MntR is a transcriptional regulator, and the target sequence used here may represent one domain of it. The site was a helical surface where acidic and basic side chains surrounded exposed leucines and tyrosines, and the binder was a nanobody (VHH). All structures and effects on binding were computed, not measured.

Target sequence: MKILESAEDYLESILMLKEKNGYVRSIDVATELGVTRPSVSYAMKRLRENNYILFDESDRISLTEKGLEIAERIYTRHKVLTKILVNLGVDEKTARQDACKIEHDISQESFDALLKHLYKYSDEK

Starting nanobody, numbered sequentially along its chain: QLQLVESGGGLVQAGGSMRLSCAASRNVFFWPVGWHRQAPGKQRELVAKIISSVTDYADSVKGRFTISRDNTKNTVYLQMNSLKVEDTAVYYCAAESIVTDKEYWGQGTQVTVSS

The two are predicted to dock like this:
Amino acid sequence: MKILESAEDYLESILMLKEKNGYVRSIDVATELGVTRPSVSYAMKRLRENNYILFDESDRISLTEKGLEIAERIYTRHKVLTKILVNLGVDEKTARQDACKIEHDISQESFDALLKHLYKYSDEK
Amino acid sequence: QLQLVESGGGLVQAGGSMRLSCAASRNVFFWPVGWHRQAPGKQRELVAKIISSVTDYADSVKGRFTISRDNTKNTVYLQMNSLKVEDTAVYYCAAESIVTDKEYWGQGTQVTVSS
């Protein structure tokens, strides 16, 4: 259980860093998440062994289709939850932090309901 | 980079039906995807949108249009029923990157509804 939440955070960071910078290596993920090099090394080994990521000849990380599905699901939750909280009047920094706490534990049914509410709210603006 | 290609447009009589397809060059299941239209002399308007399994529609098309997707084909559809002359427009598929907010647009497909 706790391993899945940690894995999702790593996959989300890989997605975000690669999309923004064009490439990502383990040190970039360590910097982004504020974790130690041994922790990142262990996590990357586990993610590769479970077929979520691949390394190229330059040690750049790519997401497999399996890893990408998880990464995009969690990143979408993070972005939507942050936007909902900001729309309700929460400070953006607080909203991002709280979205991170919620995004791993919410059911798909509940998330879809929140997303439908966001769409309705955005349309009226 | 994402490429979107619309197809399925053409000429149809009022009261008829038509299905538009938007083929994406990659899986965009978690990206916001929408159909927009632009009639001659009018502003482009959002017609329908989908993200994950959640859909929403402009009031002018509710009950007549249905947005859907087939993730095995990376394709988003717009089923248009009970077509009216005022539905005549160029229809565009658009997707928004969830990370960068960059918008990607297709080149559009013409729908012409004749009386």

In the starting model, the binder's CDR1 laid Phe30 against target Glu69, Glu72 and Arg73, while binder Arg26 formed a salt bridge with Glu72. CDR2 covered target Leu115 and Tyr119. CDR3 placed Val99 in a patch around target Leu15, Met16 and Tyr75, and paired its Asp101 with target Lys79. Each trial was compared with the baseline, the best design up to that point.

## Trial 1: positions 30 and 54

Phe30Arg in CDR1 and Val54Pro in CDR2 together had a strongly negative predicted effect. Phe30 had rested on target Glu69, Glu72 and Arg73, and Val54 on target Asp112, Leu115, Lys116 and Tyr119. The variant could not be placed reliably, so its contacts were unknown and neither mutation could be singled out.

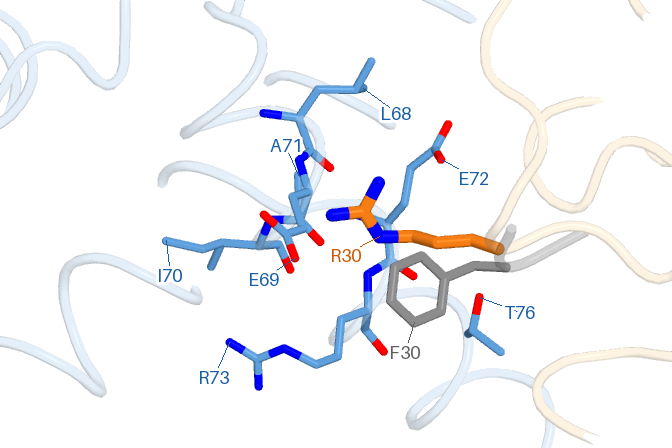
Phe30Arg laid onto the earlier pose, with the old side chain gray, the new one orange, and target residues including Glu69, Glu72 and Arg73 blue. Throughout, dashed lines are the polar contacts of just the one model drawn; some don't hold up in repeat predictions, and the text doesn't count them.

## Trial 2: position 31

The predicted effect of Trp31Lys in CDR1 was negative. The tryptophan had only grazed target Glu72, and although lysine might have complemented that acid, no dependable pose emerged. The large ring may have helped shape the loop.

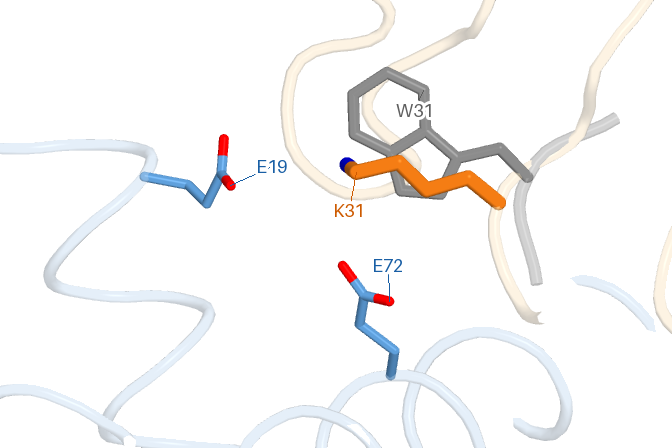
Trp31Lys with target Glu19 and Glu72.

## Trial 3: positions 30 and 54

Pairing Phe30Met with Val54Leu gave a negative predicted effect. The residues that had faced target Arg73 and Leu115 both stayed hydrophobic, yet the binder's placement became uncertain. Shape probably mattered at one or both positions.

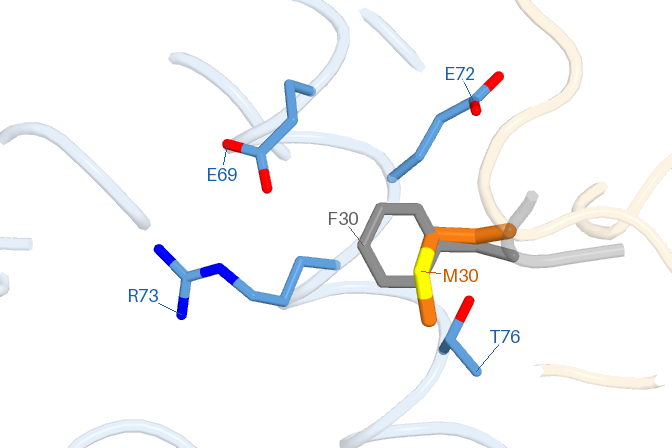
Phe30Met with target Glu69, Glu72, Arg73 and Thr76.

## Trial 4: position 30

Phe30Gln was about neutral in the prediction, and the starting design remained the baseline. Glutamine gave up contact with target Glu69 but still lay against Glu72 and Arg73 and kept the backbone hydrogen bond to Thr76. This charged surface apparently did not require an aromatic partner.

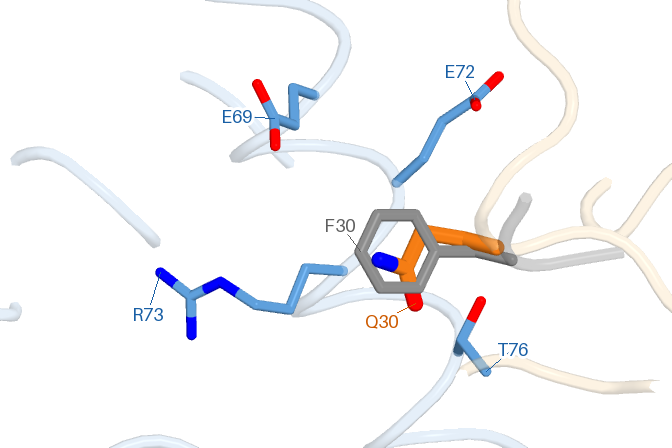
Phe30Gln with target Glu69, Glu72, Arg73 and Thr76.

## Trial 5: positions 30 and 51

Phe30Tyr in CDR1 and Ile51Leu in CDR2 had a strongly positive predicted effect, and both entered the baseline. Tyrosine kept the ring's contacts and added a hydrogen bond to target Glu69, a natural partner for a hydroxyl. Leucine stayed on target Leu115 but exchanged Tyr119 for Thr76.

Nearby, binder Ser52 gained hydrogen bonds to target Gln108 and Asp112, while binder Ser53 lost its bond to Asp112. CDR2 seemed to have settled differently, though this trial alone could not divide the credit between the mutations.

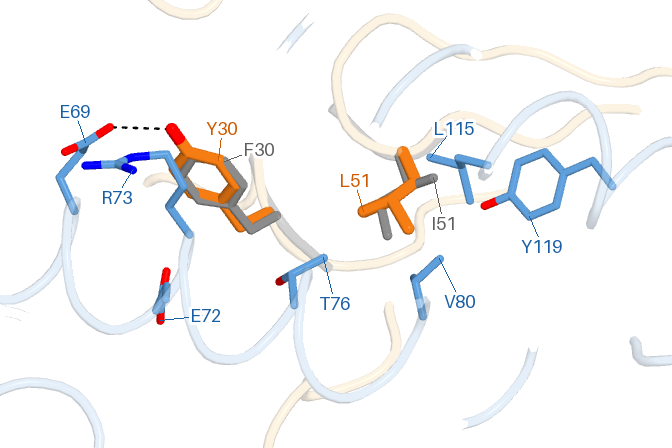
Phe30Tyr and Ile51Leu with target residues including Glu69, Thr76, Leu115 and Tyr119.

## Trial 6: position 52

For Ser52Thr in CDR2 the predicted effect was positive, and the mutation was carried forward. Threonine kept the hydrogen bond to target Asp112 and lost the one to Gln108, so the contacts did not explain the gain. Its branched side chain may have steadied the loop while still offering a hydroxyl to the acid.

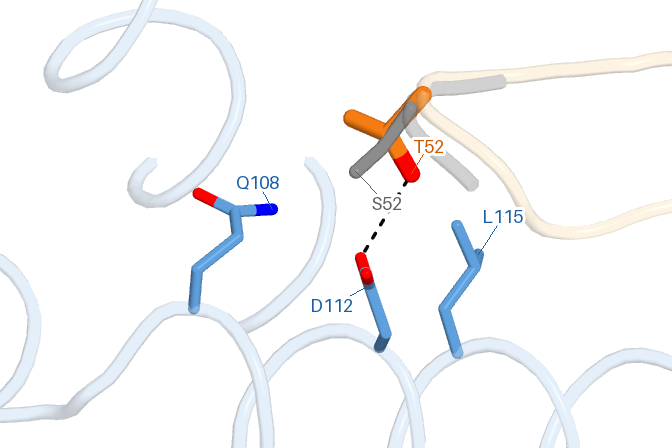
Ser52Thr with target Gln108, Asp112 and Leu115.

## Trial 7: position 99

Val99Ala in CDR3 produced a negative predicted effect. Valine had touched target Leu15, Met16, Glu19 and Tyr75, whereas alanine reached only Glu19 and Tyr75. The smaller side chain probably left the hydrophobic part of this patch uncovered.

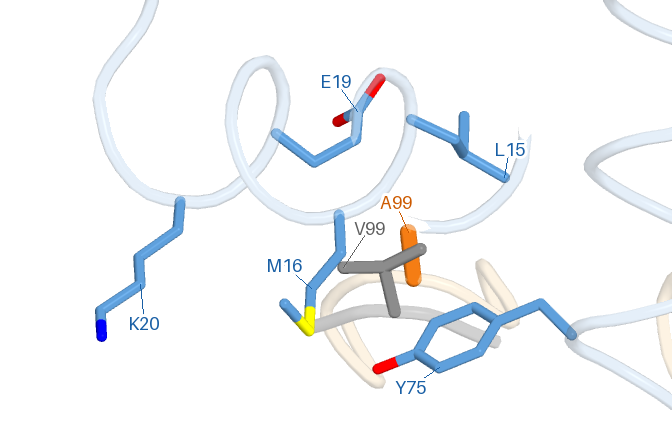
Val99Ala with target Leu15, Met16, Glu19, Lys20 and Tyr75.

## Trial 8: position 53

With Ser53Pro in CDR2, the predicted effect was strongly negative. Proline pressed against target Asp112, which serine had only brushed, and the backbone of binder Leu51 gained a hydrogen bond to target Tyr119. However, binder Thr52 lost its bond to Asp112. Proline restricts the backbone and lacks an amide hydrogen, so it may have distorted the turn.

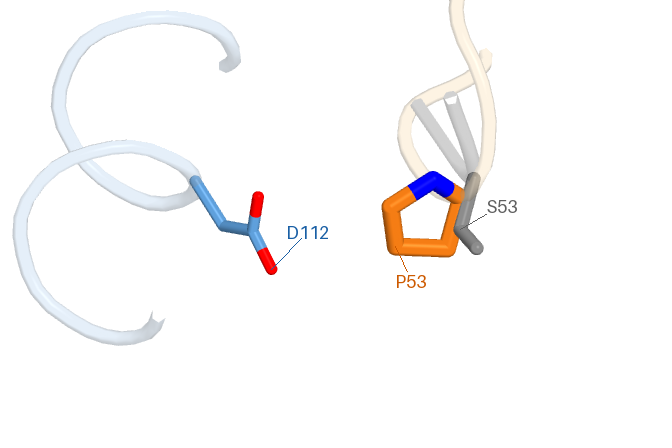
Ser53Pro with target Asp112.

## Trial 9: positions 31 and 32

The CDR1 mutations Trp31Phe and Pro32Glu had a negative predicted effect. In this baseline Trp31 donated a hydrogen bond to target Glu72, which phenylalanine could not do. Glu32 bonded to target Tyr119, where proline had made no lasting contact.

Elsewhere, binder Tyr30 lost its backbone bond to target Thr76, and binder Ile98 and Val99 lost contact with target Tyr75 and Met16, respectively. These scattered losses apparently outweighed the new bond.

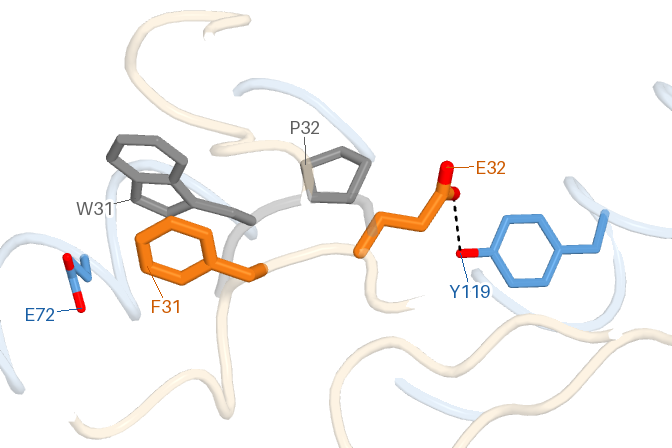
Trp31Phe and Pro32Glu with target Glu72 and Tyr119.

## Trial 10: positions 29 and 99

Combining Phe29Tyr in CDR1 with Val99Ala was negative in the prediction. Neither ring at position 29 engaged the target steadily, and alanine again lost target Leu15 and Met16, although binder Ser53 gained a hydrogen bond to target Asp112. The result resembled that of Val99Ala alone.

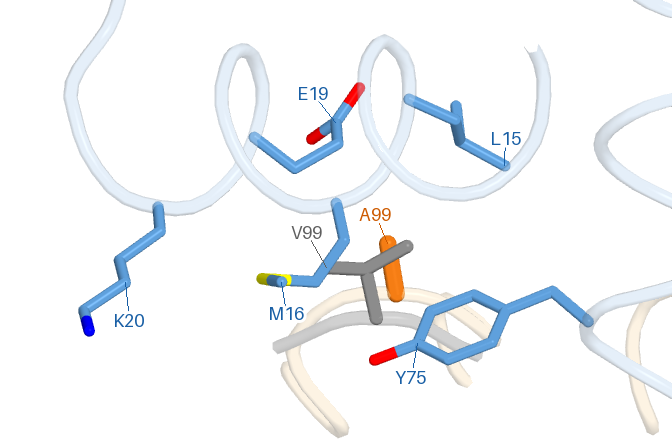
Val99Ala with target residues including Leu15, Met16 and Tyr75.

## Trial 11: position 97

Ser97Asp in CDR3 had a large negative predicted effect. Neither residue made a lasting target contact, but binder Tyr30 lost its hydrogen bond to target Glu69. The contacts hardly explained so large a drop. An added negative charge may have disturbed the loops or been poorly suited to the site's acids.

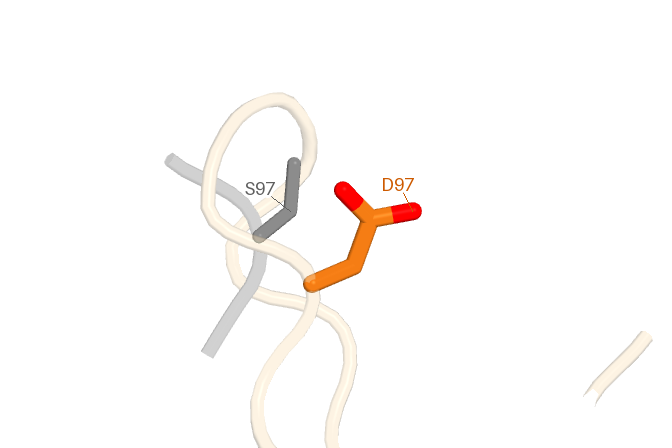
Ser97Asp, with no target residue close enough to be drawn.

## Trial 12: position 51

The reversion Leu51Ile gave a negative predicted effect. Isoleucine kept target Leu115 but returned from Thr76 to Tyr119. This isolated a contribution from leucine in the baseline. Because the two residues are isomers, the preference probably reflected where the side chain branched.

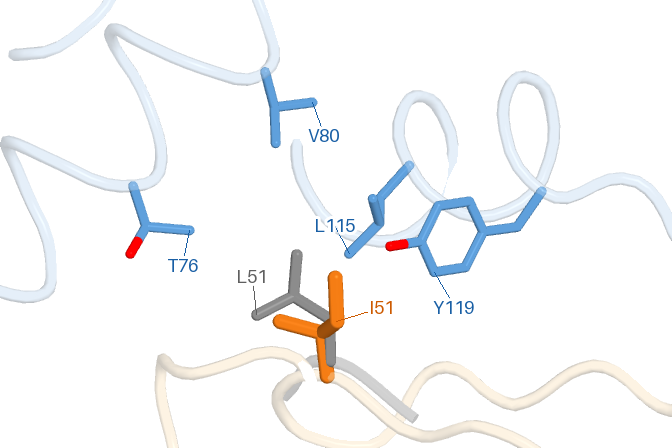
Leu51Ile with target Thr76, Val80, Leu115 and Tyr119.

## Trial 13: positions 29 and 97

Phe29Tyr with Ser97Asn left the prediction essentially unchanged, and neither was kept. Position 29 still had no steady contact. Asn97 gained a hydrogen bond to target Glu19, as did binder Ser53 to target Asp112. Such bonds may have done little more than replace bonds to water.

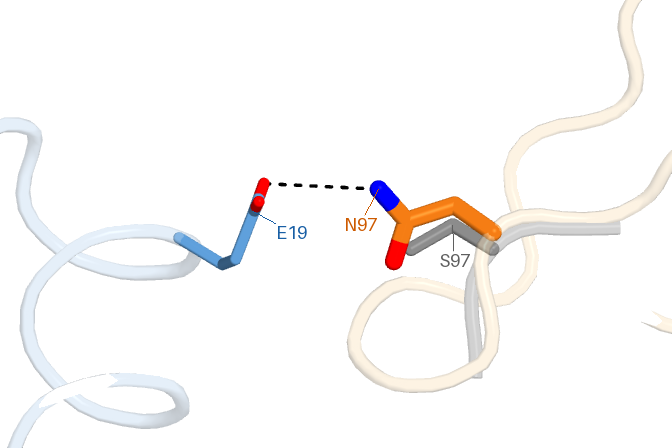
Ser97Asn with target Glu19.

## Trial 14: positions 31 and 99

When Trp31Phe was combined with Val99Ala, the predicted effect was strongly negative. CDR1 lost its hydrogen bond to target Glu72, and CDR3 lost its hold on target Leu15 and Met16. The drop exceeded that of Val99Ala alone, suggesting that the tryptophan made its own contribution.

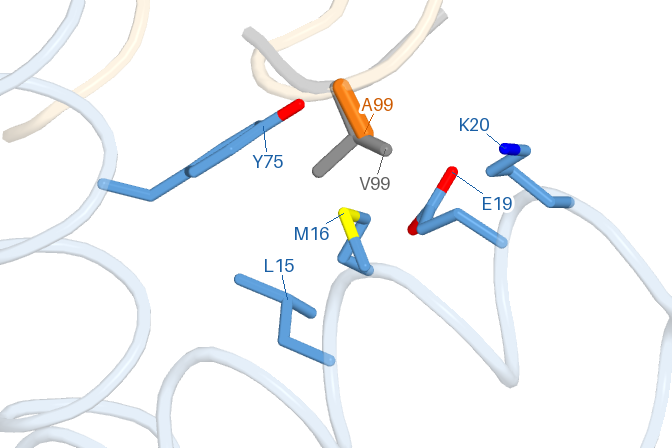
Val99Ala with target residues including Leu15, Met16 and Glu19.

## Trial 15: positions 26 and 55

Arg26Val in CDR1 and Thr55Val in CDR2 brought a large negative predicted effect. Val26 could not replace the salt bridge to target Glu72, and binder Val99 lost contact with target Met16. Position 55 only skimmed target Tyr119 before and after. The missing charge pair was the likelier cause, but neither mutation was tested alone.

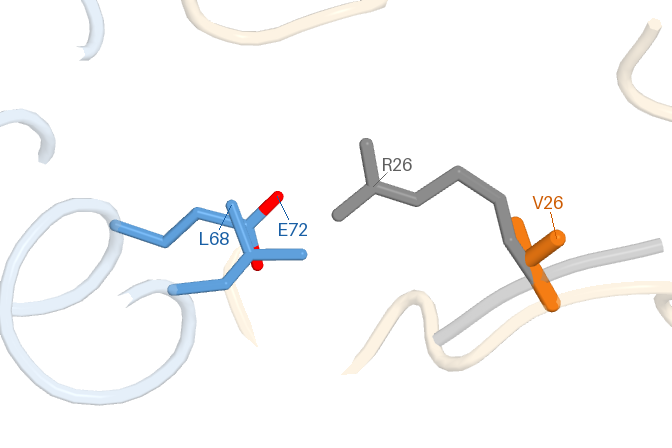
Arg26Val with target Leu68 and Glu72.

## Trial 16: position 102

Lys102Arg in CDR3 had a neutral predicted effect and was not adopted. The mutation preserved the positive charge, and neither side chain made steady contact with the target.

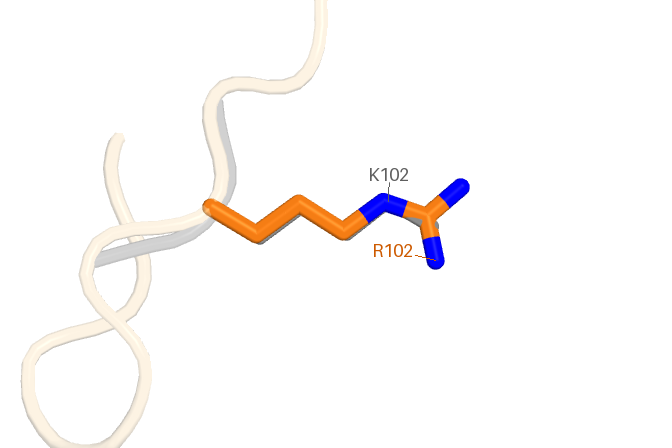
Lys102Arg, with no target residue near enough to be drawn.

## Trial 17: position 49

The predicted effect of Lys49Val in CDR2 was negative. Both side chains lay against target Tyr119, so the contacts offered no clear reason. Lysine's reach or charge may have mattered, since it had paired with target Asp123 in the starting model.

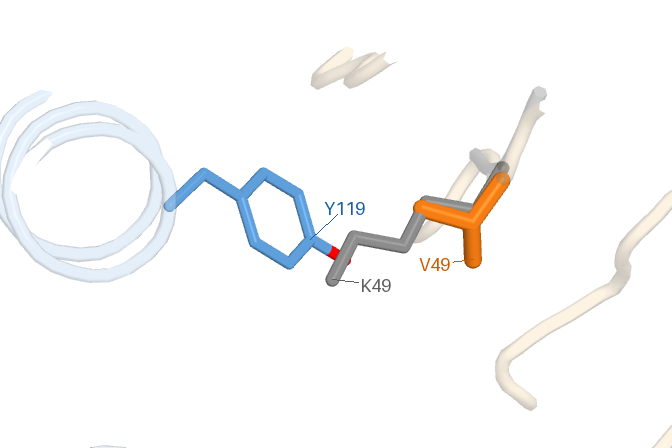
Lys49Val with target Tyr119.

## Trial 18: positions 30 and 51

Together, Tyr30Arg and Leu51Phe were strongly negative in the prediction. Arginine replaced tyrosine's hydrogen bond and packing at target Glu69 with a salt bridge, but brought its charge close to target Arg73. Phenylalanine kept target Thr76 and Leu115 and also reached Val80 and Tyr119. Charge repulsion, crowding by the larger ring, or both may have outweighed the added contacts.

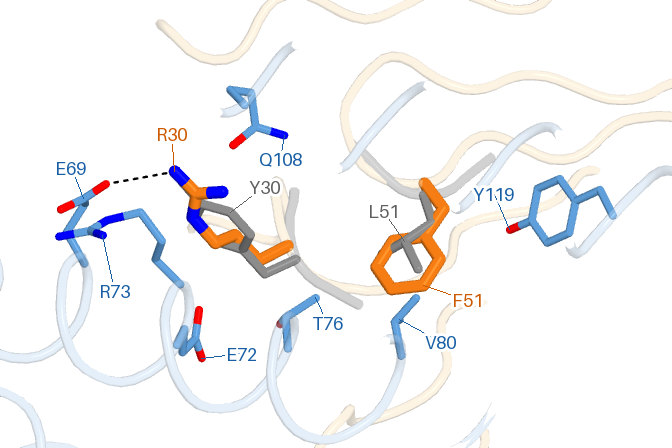
Tyr30Arg and Leu51Phe with target residues including Glu69, Arg73, Val80 and Tyr119.

## Trial 19: position 99

Val99Pro had a negative predicted effect. Proline retained target Leu15, Glu19 and Tyr75 but, like alanine, missed Met16. Both replacements were consistent with a need to cover that methionine, although proline may also have strained CDR3.

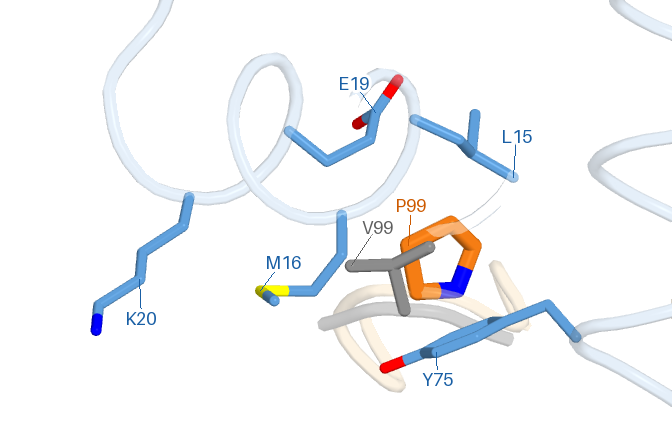
Val99Pro with target Leu15, Met16, Glu19, Lys20 and Tyr75.

## The final design

The best design came from trial 6 and carried Phe30Tyr, Ile51Leu and Ser52Thr. Its predicted binding was far better than that of the starting nanobody, and its interface was modelled with confidence.

Final sequence: QLQLVESGGGLVQAGGSMRLSCAASRNVFYWPVGWHRQAPGKQRELVAKILTSVTDYADSVKGRFTISRDNTKNTVYLQMNSLKVEDTAVYYCAAESIVTDKEYWGQGTQVTVSS

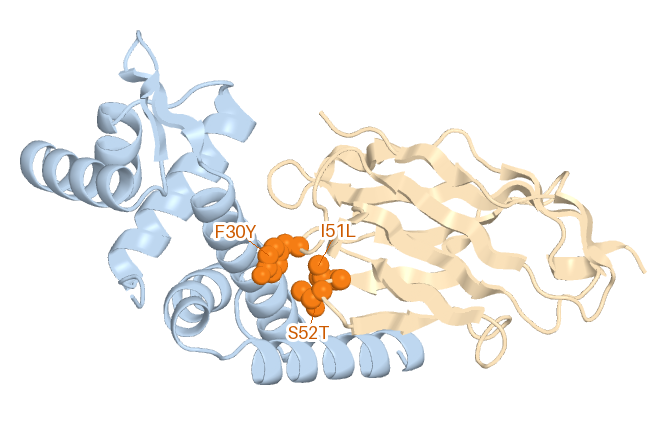
The final complex, with the target pale blue, the binder pale orange, and the side chains that differ from the start as orange spheres.

## What the predictions favored

In CDR1, the predictions favored partners for the target's acids: Arg26 and Trp31 for target Glu72, and Tyr30 for target Glu69, although tyrosine's benefit was never isolated. In CDR2, they favored leucine at 51 against target Thr76 and Leu115, threonine at 52 bonded to target Asp112, and lysine at 49 beside target Tyr119. In CDR3, they favored valine at 99, large enough to cover target Leu15 and Met16. Binder Val54 and Asp56 on target Tyr119, and binder Ile98 and Asp101 at target Lys79, completed the modelled interface but were not tested individually.

The predictions argued against alanine or proline at binder position 99, proline at 53 and aspartate at 97. Arginine at 30 and the loss of Arg26 also fared badly, though only paired mutations tested them. Extra contacts alone were a poor guide: the favored mutations were small changes in shape or hydrogen bonding that kept all three loops engaged.